How does a small antibody domain grip a surface that is part charge, part grease and part bare backbone? The site here, on an HTH cro/C1-type domain-containing protein from Paenibacillus, mixed helices rich in glutamate with a strand bearing large hydrophobic side chains. Any charge or hydrogen-bonding group that a binder buried there would need a partner to replace the water it lost.

The target sequence: MALLIQGKCLLRTLRESARLTQADLSKNLRTFYGVSISVSHLSRIERSERPMNTIQMRAVCLALKCEEAELYEWILQ

The starting nanobody: QVQLVETGGGLVQAGGSLRLSCATSGFTVSEKFMGWYRQAPGKERELVASITRTGGTAYADSVKGRFTISRDNAKNTISLEMNSLKPDDTAVYYCNIVGLIYRNGGNWGQGTQVTVSS

The two are predicted to dock like this:
Amino acid sequence: MALLIQGKCLLRTLRESARLTQADLSKNLRTFYGVSISVSHLSRIERSERPMNTIQMRAVCLALKCEEAELYEWILQ
Amino acid sequence: QVQLVETGGGLVQAGGSLRLSCATSGFTVSEKFMGWYRQAPGKERELVASITRTGGTAYADSVKGRFTISRDNAKNTISLEMNSLKPDDTAVYYCNIVGLIYRNGGNWGQGTQVTVSS
Repeated sequence: MALLIQGKCLLRTLRESARLTQADLSKNLRTFYGVSISVSHLSRIERSERPMNTIQMRAVCLALKCEEAELYEWILQ
Repeated sequence: QVQLVETGGGLVQAGGSLRLSCATSGFTVSEKFMGWYRQAPGKERELVASITRTGGTAYADSVKGRFTISRDNAKNTISLEMNSLKPDDTAVYYCNIVGLIYRNGGNWGQGTQVTVSS
């Protein structure tokens, strides 16, 4: 039986690939999508200390031009 | 069937350079978030360089400014140019799709050994 596990968050990797600081991303999320995620909250998400809800994931994907599946390592064991 | 074959490793003196290559089959590299991982003895695999579907790159802090990931869509390959190598870069290097990881075996290749002597 394969077990699907949500692994490490890849938000830092994707954000840096887009050449944005945490402050840039926080501002863009609020400005363009009305989604409020503070810099300290983004930092906790990036360290895998706090999850994103589905609205946050969608907004991040719009801002970074990526897909939800790319936001985490999805582990099959 | 997804296959990944890493080449280009070897023994090099500190300060030297190597270029790794990842030959892939069973998928199109330009359609995936791709990366280079490394694993030193007794340590977990770590992502050191990545390239997104749109070509954006990111690097681990320990390799920024020294490593460059690139993609050749025509050859369906990704590469890692490693400059200013340090003994701490000694590891087995693997390429893979970043978003989906098989814990045991799966689509991991054999890797290519990089050894940097002082």

Residues are numbered sequentially along each chain, not by an antibody scheme. Every structure and every verdict on binding came from computation, with nothing measured.

In the starting model, the nanobody's CDR3 loop ran along the target's strand, making backbone hydrogen bonds to Trp74 and Leu76. The binder's Phe33 and Ala58 lay against the helix carrying Thr13, and its Arg53, Asp61 and Lys64 formed salt bridges. A script chose the changes, applying each trial to the running best.

Trial 1 changed threonine 52 to serine in CDR2 and tyrosine 102 to phenylalanine in CDR3. The threonine had grazed the target's Leu14 and Ser17, while the tyrosine rested on Leu76. Predicted binding was reduced. Phe102 still lay on Leu76, but Ser52 only brushed Ser17, and the binder's Ala58 lost its contact with that residue. The missing methyl group may have loosened CDR2, though the two changes could not be separated.

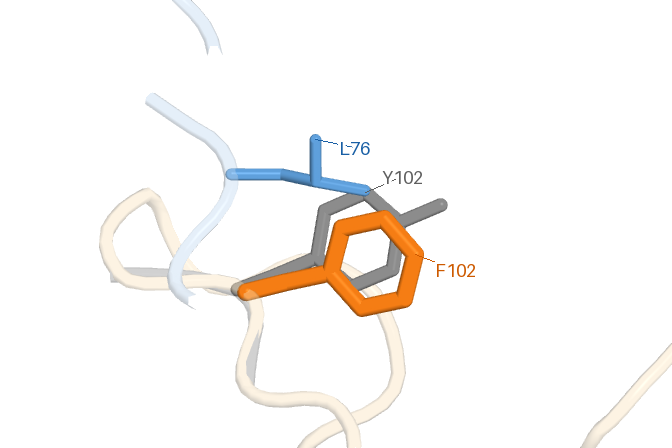
Tyrosine 102 to phenylalanine beside the target's Leu76, with the old side chain gray, the new one orange and target residues blue. These views use one predicted model apiece and draw its polar contacts as dashes; some don't hold up in repeat predictions, and the text doesn't count them.

Trial 2 took valine 98 to phenylalanine, at a CDR3 position that leaned on the target's Leu10. The modelled interface deteriorated sharply. The ring reached both Leu10 and Thr13, but the binder lost Ala58's contact with Thr13, Lys64's salt bridge to Glu16 and Arg103's backbone bond to Leu76. Losses so widely spread suggested that the extra bulk had shifted the whole nanobody.

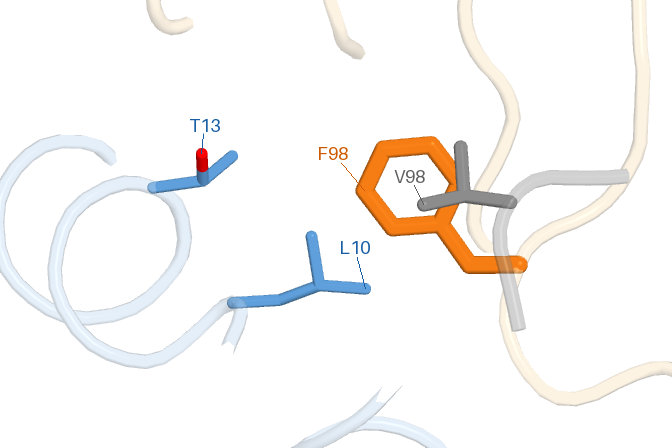
Valine 98 to phenylalanine, with the target's Leu10 and Thr13.

In trial 3, the change was serine 50 to arginine in CDR2, where the serine had skimmed the target's Thr13 and Ser17. This was computed to be highly unfavorable, and the variant could not be placed reliably on the target. There was probably too little room against the helix for a long, charged side chain.

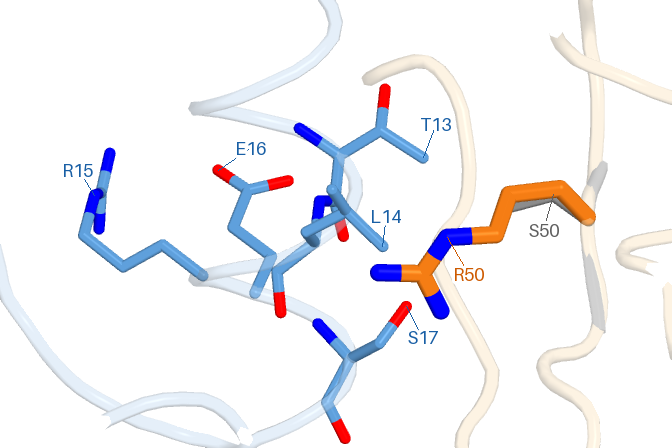
Serine 50 to arginine, laid onto the earlier design's pose, with target residues Thr13 through Ser17.

Trial 4 changed tyrosine 59 to aspartate, at a CDR2 position in only marginal contact with the target's Glu16. Predicted binding was essentially unchanged, so the starting design stayed. The aspartate was just as peripheral, which probably explained why its charge was tolerated. Nearby, the binder's Thr57 gained hydrogen bonds to Arg19 while Ala58 lost contact with Ser17.

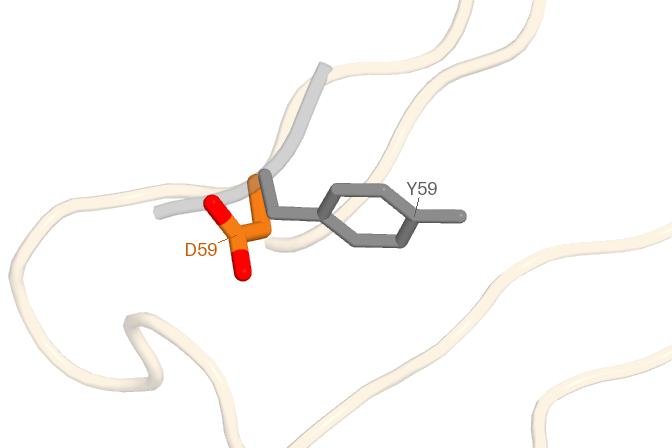
Tyrosine 59 to aspartate, with no target residue close enough to be drawn.

Trial 5 changed glycine 56 to alanine in CDR2, where the glycine had lightly touched the target's Ser17. The added methyl group was predicted to destabilize the complex severely, and no trustworthy binding arrangement emerged. Glycine fits tight spaces and adopts backbone angles that strain other residues, and either property might have mattered here.

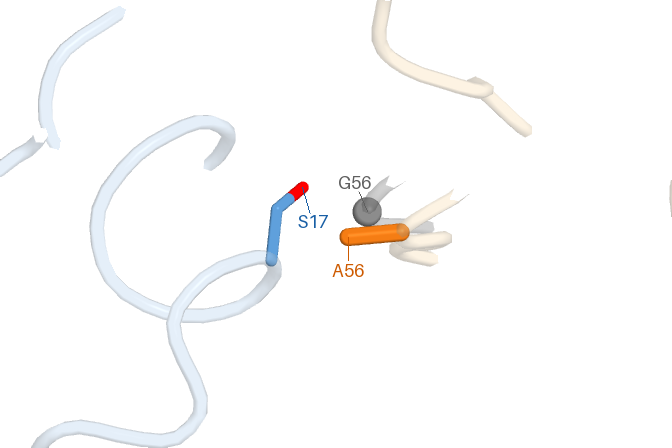
Glycine 56 to alanine, next to the target's Ser17.

Trial 6 tried leucine 100 to isoleucine in CDR3. The leucine had nestled against the target's Trp74 and Leu76. Predicted binding held about level, and the change was not kept. Isoleucine, which branches closer to the backbone, only grazed those residues, so snug packing at this position seemed to be of limited importance.

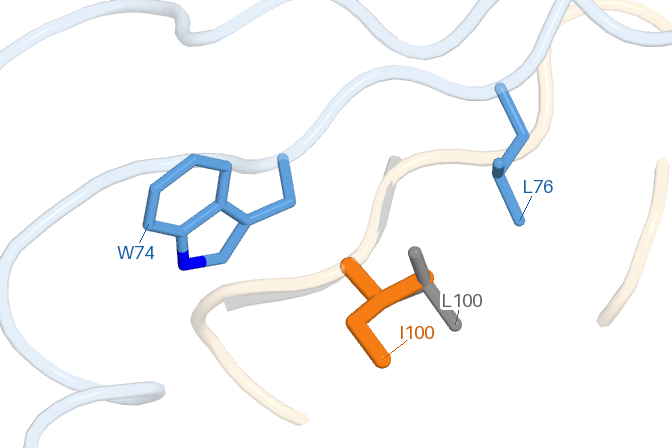
Leucine 100 to isoleucine, with the target's Trp74 and Leu76.

Trial 7 combined glycine 56 to serine with valine 98 to alanine, altering the light touch on the target's Ser17 and the contact with Leu10. The pair was predicted to diminish binding greatly, and the model gave no dependable placement. Serine may have met the same obstacle as alanine at position 56, so the cost of shrinking Val98 remained unknown.

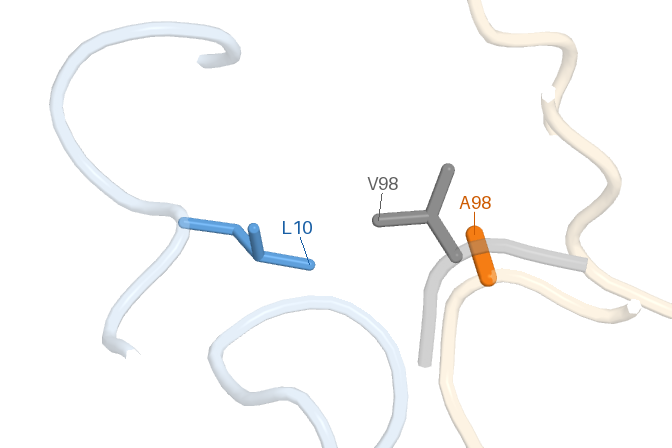
Valine 98 to alanine, beside the target's Leu10.

Trial 8 changed threonine 52 to asparagine, revisiting the residue that grazed the target's Leu14 and Ser17. Predicted binding was much reduced. As with serine, the touch on Leu14 disappeared, along with the contact between the binder's Ala58 and Ser17. Threonine's compact, branched shape may have suited this spot, but such small contact differences did not explain so large a drop.

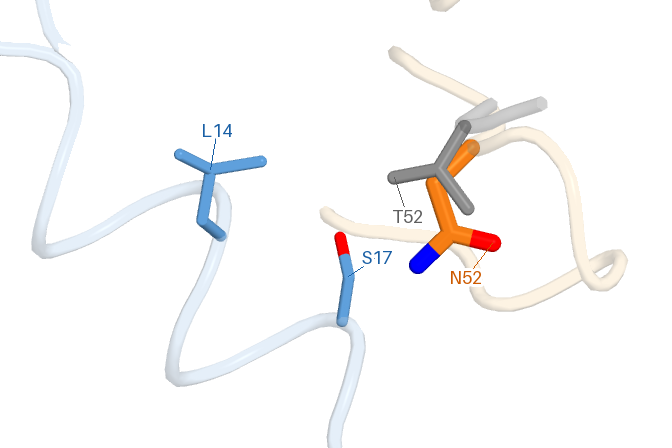
Threonine 52 to asparagine, with the target's Leu14 and Ser17.

Trial 9 made two changes in CDR3, glycine 99 to histidine and isoleucine 101 to tyrosine. Both old residues had made backbone hydrogen bonds to the target's Trp74, and the isoleucine also bonded to Leu76 and lay against Glu73. The modelled interface improved, and this variant became the running best.

The backbone bonds survived, while His99 reached the target's Ala69 and Glu70, and Tyr101 added a hydrogen bond to Glu73 and contact with Ile75. The binder's Ala58 lost its contact with Ser17. The new side chains probably helped by covering more surface around an intact strand pairing, although neither could be credited alone.

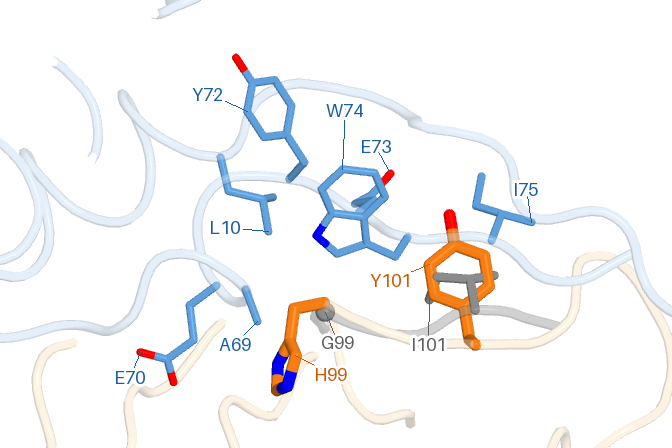
Isoleucine 101 to tyrosine and glycine 99 to histidine, with target residues including Ala69, Glu70, Glu73, Trp74 and Ile75.

Trial 10 paired arginine 53 to aspartate in CDR2 with arginine 103 to isoleucine in CDR3. Arg53 had formed a salt bridge with the target's Glu70. Arg103 had lain along Ile75 and Gln77, hydrogen bonding to Gln77 and to the backbone of Leu76. The combination was computed to be strongly unfavorable, leaving the binder's position uncertain. Aspartate would be expected to repel Glu70, and isoleucine has no polar group for Gln77, so either could have contributed.

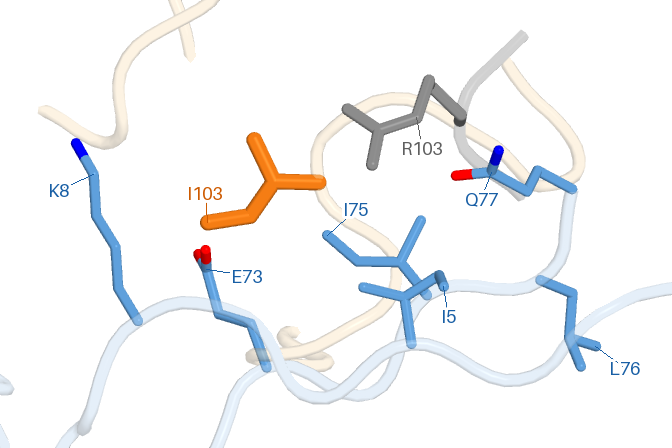
Arginine 103 to isoleucine, laid onto the earlier design's pose, with target residues including Ile75, Leu76 and Gln77.

Trial 11 changed threonine 57 to tyrosine, at a CDR2 position loosely touching the target's Glu16, Ser17 and Arg19. The change was computed to be roughly neutral and was not carried forward. Tyr57 lay against Arg19 and bonded to it through the backbone. Contacts at this edge of the site may have been worth little more than the water they displaced.

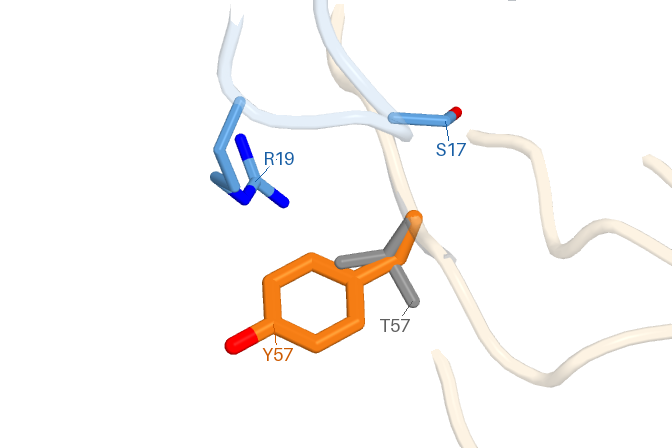
Threonine 57 to tyrosine, with the target's Ser17 and Arg19.

Trial 12 changed phenylalanine 33 to alanine in CDR1, along with threonine 52 to alanine. The phenylalanine had covered the target's Thr13, Leu14 and Glu70, while the threonine skimmed Leu14 and Ser17. Predicted binding fell steeply. Ala33 made no lasting contact, Ala52 only brushed Ser17, and the binder's His99 slipped off Ala69. Removing the ring probably left a hollow between the helices, but position 52 had already proved sensitive by itself.

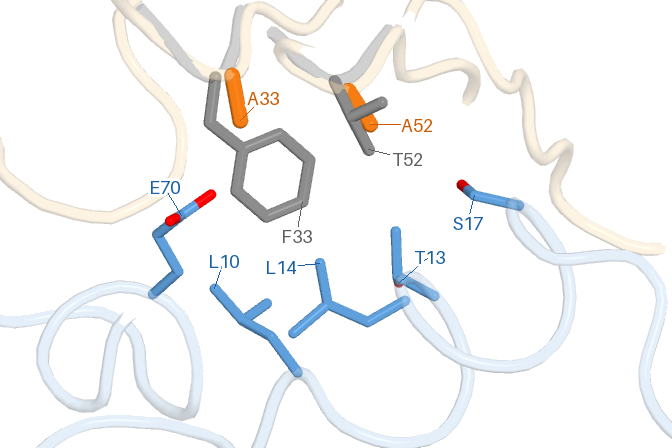
Phenylalanine 33 to alanine and threonine 52 to alanine, with the target's Leu10, Thr13, Leu14, Ser17 and Glu70.

Trial 13 changed only arginine 53 to tyrosine, replacing the salt-bridge partner of the target's Glu70. The modelled interface deteriorated markedly. Tyr53 touched Glu70 and hydrogen bonded to it, but the binder's Phe33 lost contact with that glutamate. A neutral hydroxyl was apparently a poor substitute for a positive charge, consistent with the earlier aspartate variant.

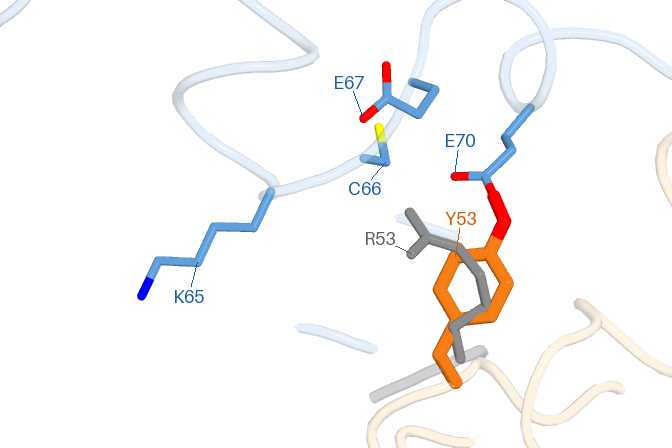
Arginine 53 to tyrosine, with the target's Lys65, Cys66, Glu67 and Glu70.

Trial 14 joined alanine 58 to lysine in CDR2 with arginine 103 to glycine. The alanine had sat against the target's Thr13, and the arginine against the strand from Ile75 to Gln77. Together they were predicted to destabilize the complex badly, and no convincing docked structure was found. Lysine may have crowded the helix, while glycine gave up side-chain contacts and probably made CDR3 floppier.

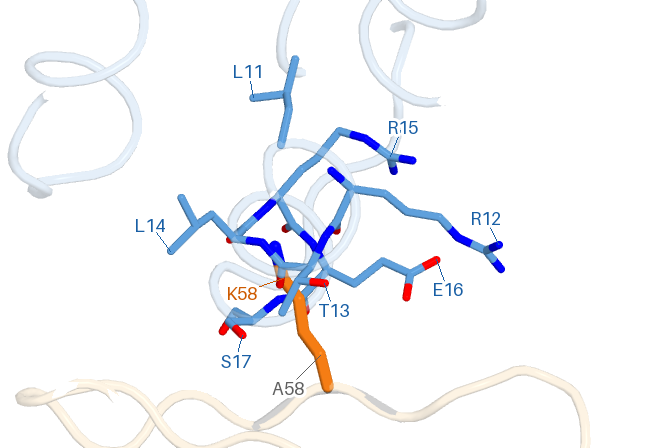
Alanine 58 to lysine, laid onto the earlier design's pose, with target residues Leu11 through Ser17.

Trial 15 changed histidine 99 to asparagine. The histidine had touched the target's Ala69 and Glu70 while bonding to Trp74 backbone to backbone. This was predicted to boost binding, and the variant became the running best. Asn99 kept those contacts and added a hydrogen bond to the backbone of Ala69, probably because its shorter amide was better placed than the ring. In this model, the binder's Phe33 also reached Leu10, and its Thr57 bonded to Arg19.

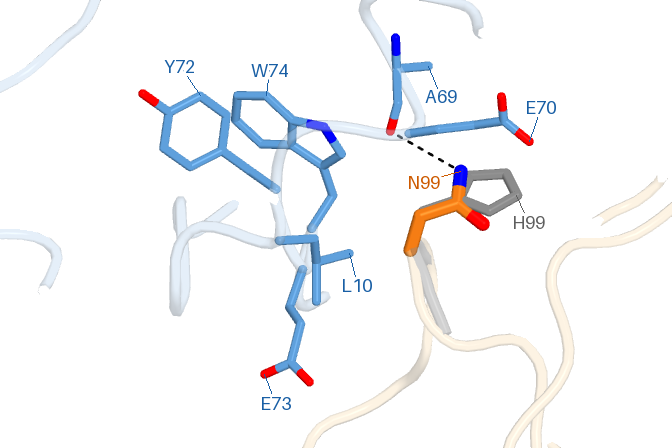
Histidine 99 to asparagine, with target residues including Ala69, Glu70 and Trp74.

Trial 16 tried threonine 52 to tryptophan, again at the position lightly touching the target's Leu14 and Ser17. Predicted binding was reduced. The large ring spread over Leu14, Ser17, Lys65, Cys66 and Glu70, with a hydrogen bond to the last. However, the binder's Phe33 lost Glu70 and Thr57 lost its bonds to Arg19, suggesting that tryptophan gained its contacts at its neighbors' expense.

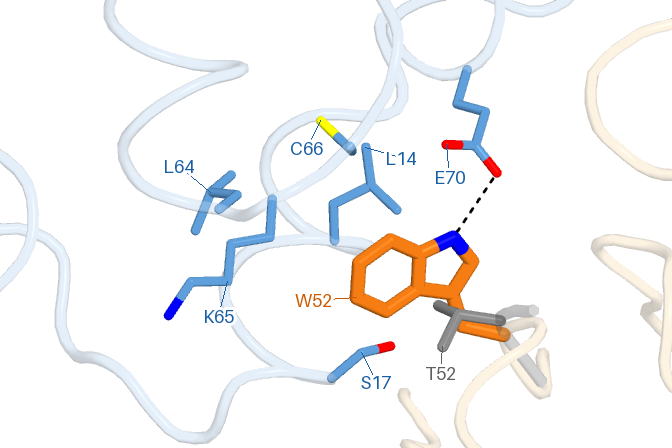
Threonine 52 to tryptophan, with target residues including Leu14, Ser17, Lys65, Cys66 and Glu70.

Trial 17 combined phenylalanine 33 to asparagine with leucine 100 to valine. The ring had spanned the target's Leu10, Thr13, Leu14 and Glu70, and the leucine had rested on Trp74 and Leu76. The pair was computed to be very unfavorable. Asn33 offered only a hydrogen bond to Glu70, Val100 kept only Trp74, and the bonds from the binder's Thr57 to Arg19 and Asn99 to Ala69 vanished. Since isoleucine had been tolerated at position 100, the missing ring was the likelier cause, though it was not tested alone.

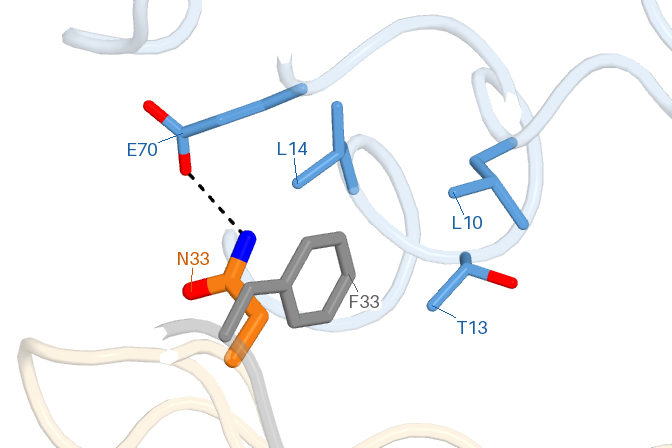
Phenylalanine 33 to asparagine, with the target's Leu10, Thr13, Leu14 and Glu70.

Trial 18 changed tyrosine 102 to valine and arginine 103 to serine. The tyrosine had covered the target's Leu76, and the arginine had engaged Ile75, Leu76 and Gln77. These changes were predicted to diminish binding. Val102 hardly reached Leu76, and Ser103 retained only the backbone bond to it. The strand pairing therefore persisted, but the shorter side chains probably left it less well supported.

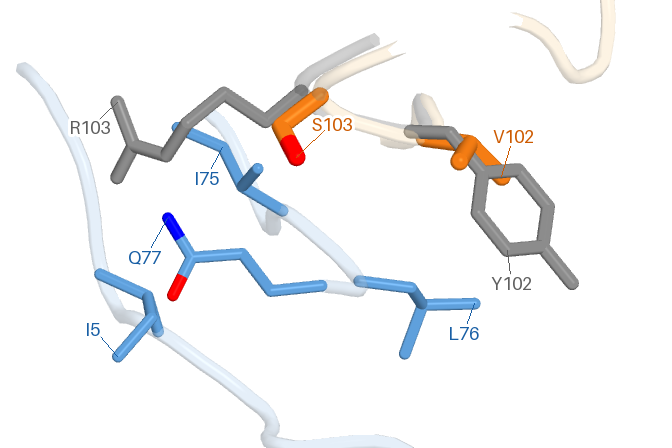
Arginine 103 to serine and tyrosine 102 to valine, with the target's Ile5, Ile75, Leu76 and Gln77.

The best design overall came from trial 15 and differed from the start by glycine 99 to asparagine and isoleucine 101 to tyrosine. Its interface was modelled with confidence, and its predicted binding was greatly improved over that of the starting nanobody.

Its sequence: QVQLVETGGGLVQAGGSLRLSCATSGFTVSEKFMGWYRQAPGKERELVASITRTGGTAYADSVKGRFTISRDNAKNTISLEMNSLKPDDTAVYYCNIVNLYYRNGGNWGQGTQVTVSS

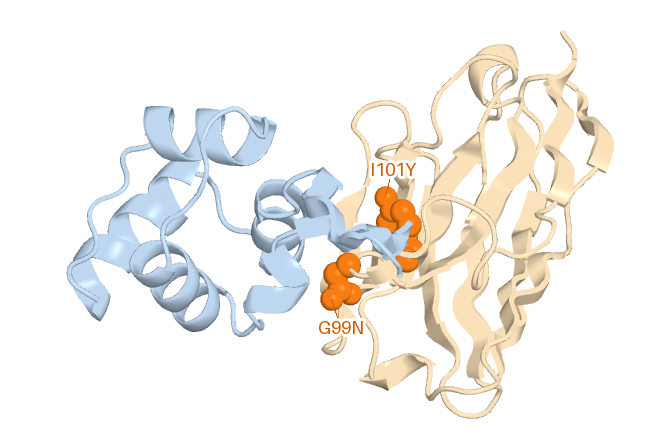
The whole final complex, with the target pale blue, the binder pale orange and the side chains that differ from the start as orange spheres.

For this target, the predictions favored a CDR3 paired backbone to backbone with Trp74 and Leu76, with side chains that extended the contact. The best combination had the binder's Asn99 bonding to the backbone of Ala69, Tyr101 meeting Glu73 and Ile75, and long side chains at 102 and 103 covering the end of the strand. Against the helices, the predictions favored a positive charge at binder position 53 for the target's Glu70 and, judging from paired changes, an aromatic ring at 33. The framework contacts from the binder's Tyr37, Asp61 and Lys64 to the target's Glu73, Arg12 and Glu16 were present in the best design but never varied directly.

Elsewhere on the binder, the predictions favored keeping residues compact: Ser50, Gly56, Val98, probably Ala58, and Thr52, where every variant tried fared worse. Positions 57, 59 and 100 each tolerated a substitution without predicted gain. The things to avoid were extra bulk against the helix carrying the target's Thr13 and Ser17, loss of the charge facing Glu70, and new contacts that displaced existing ones.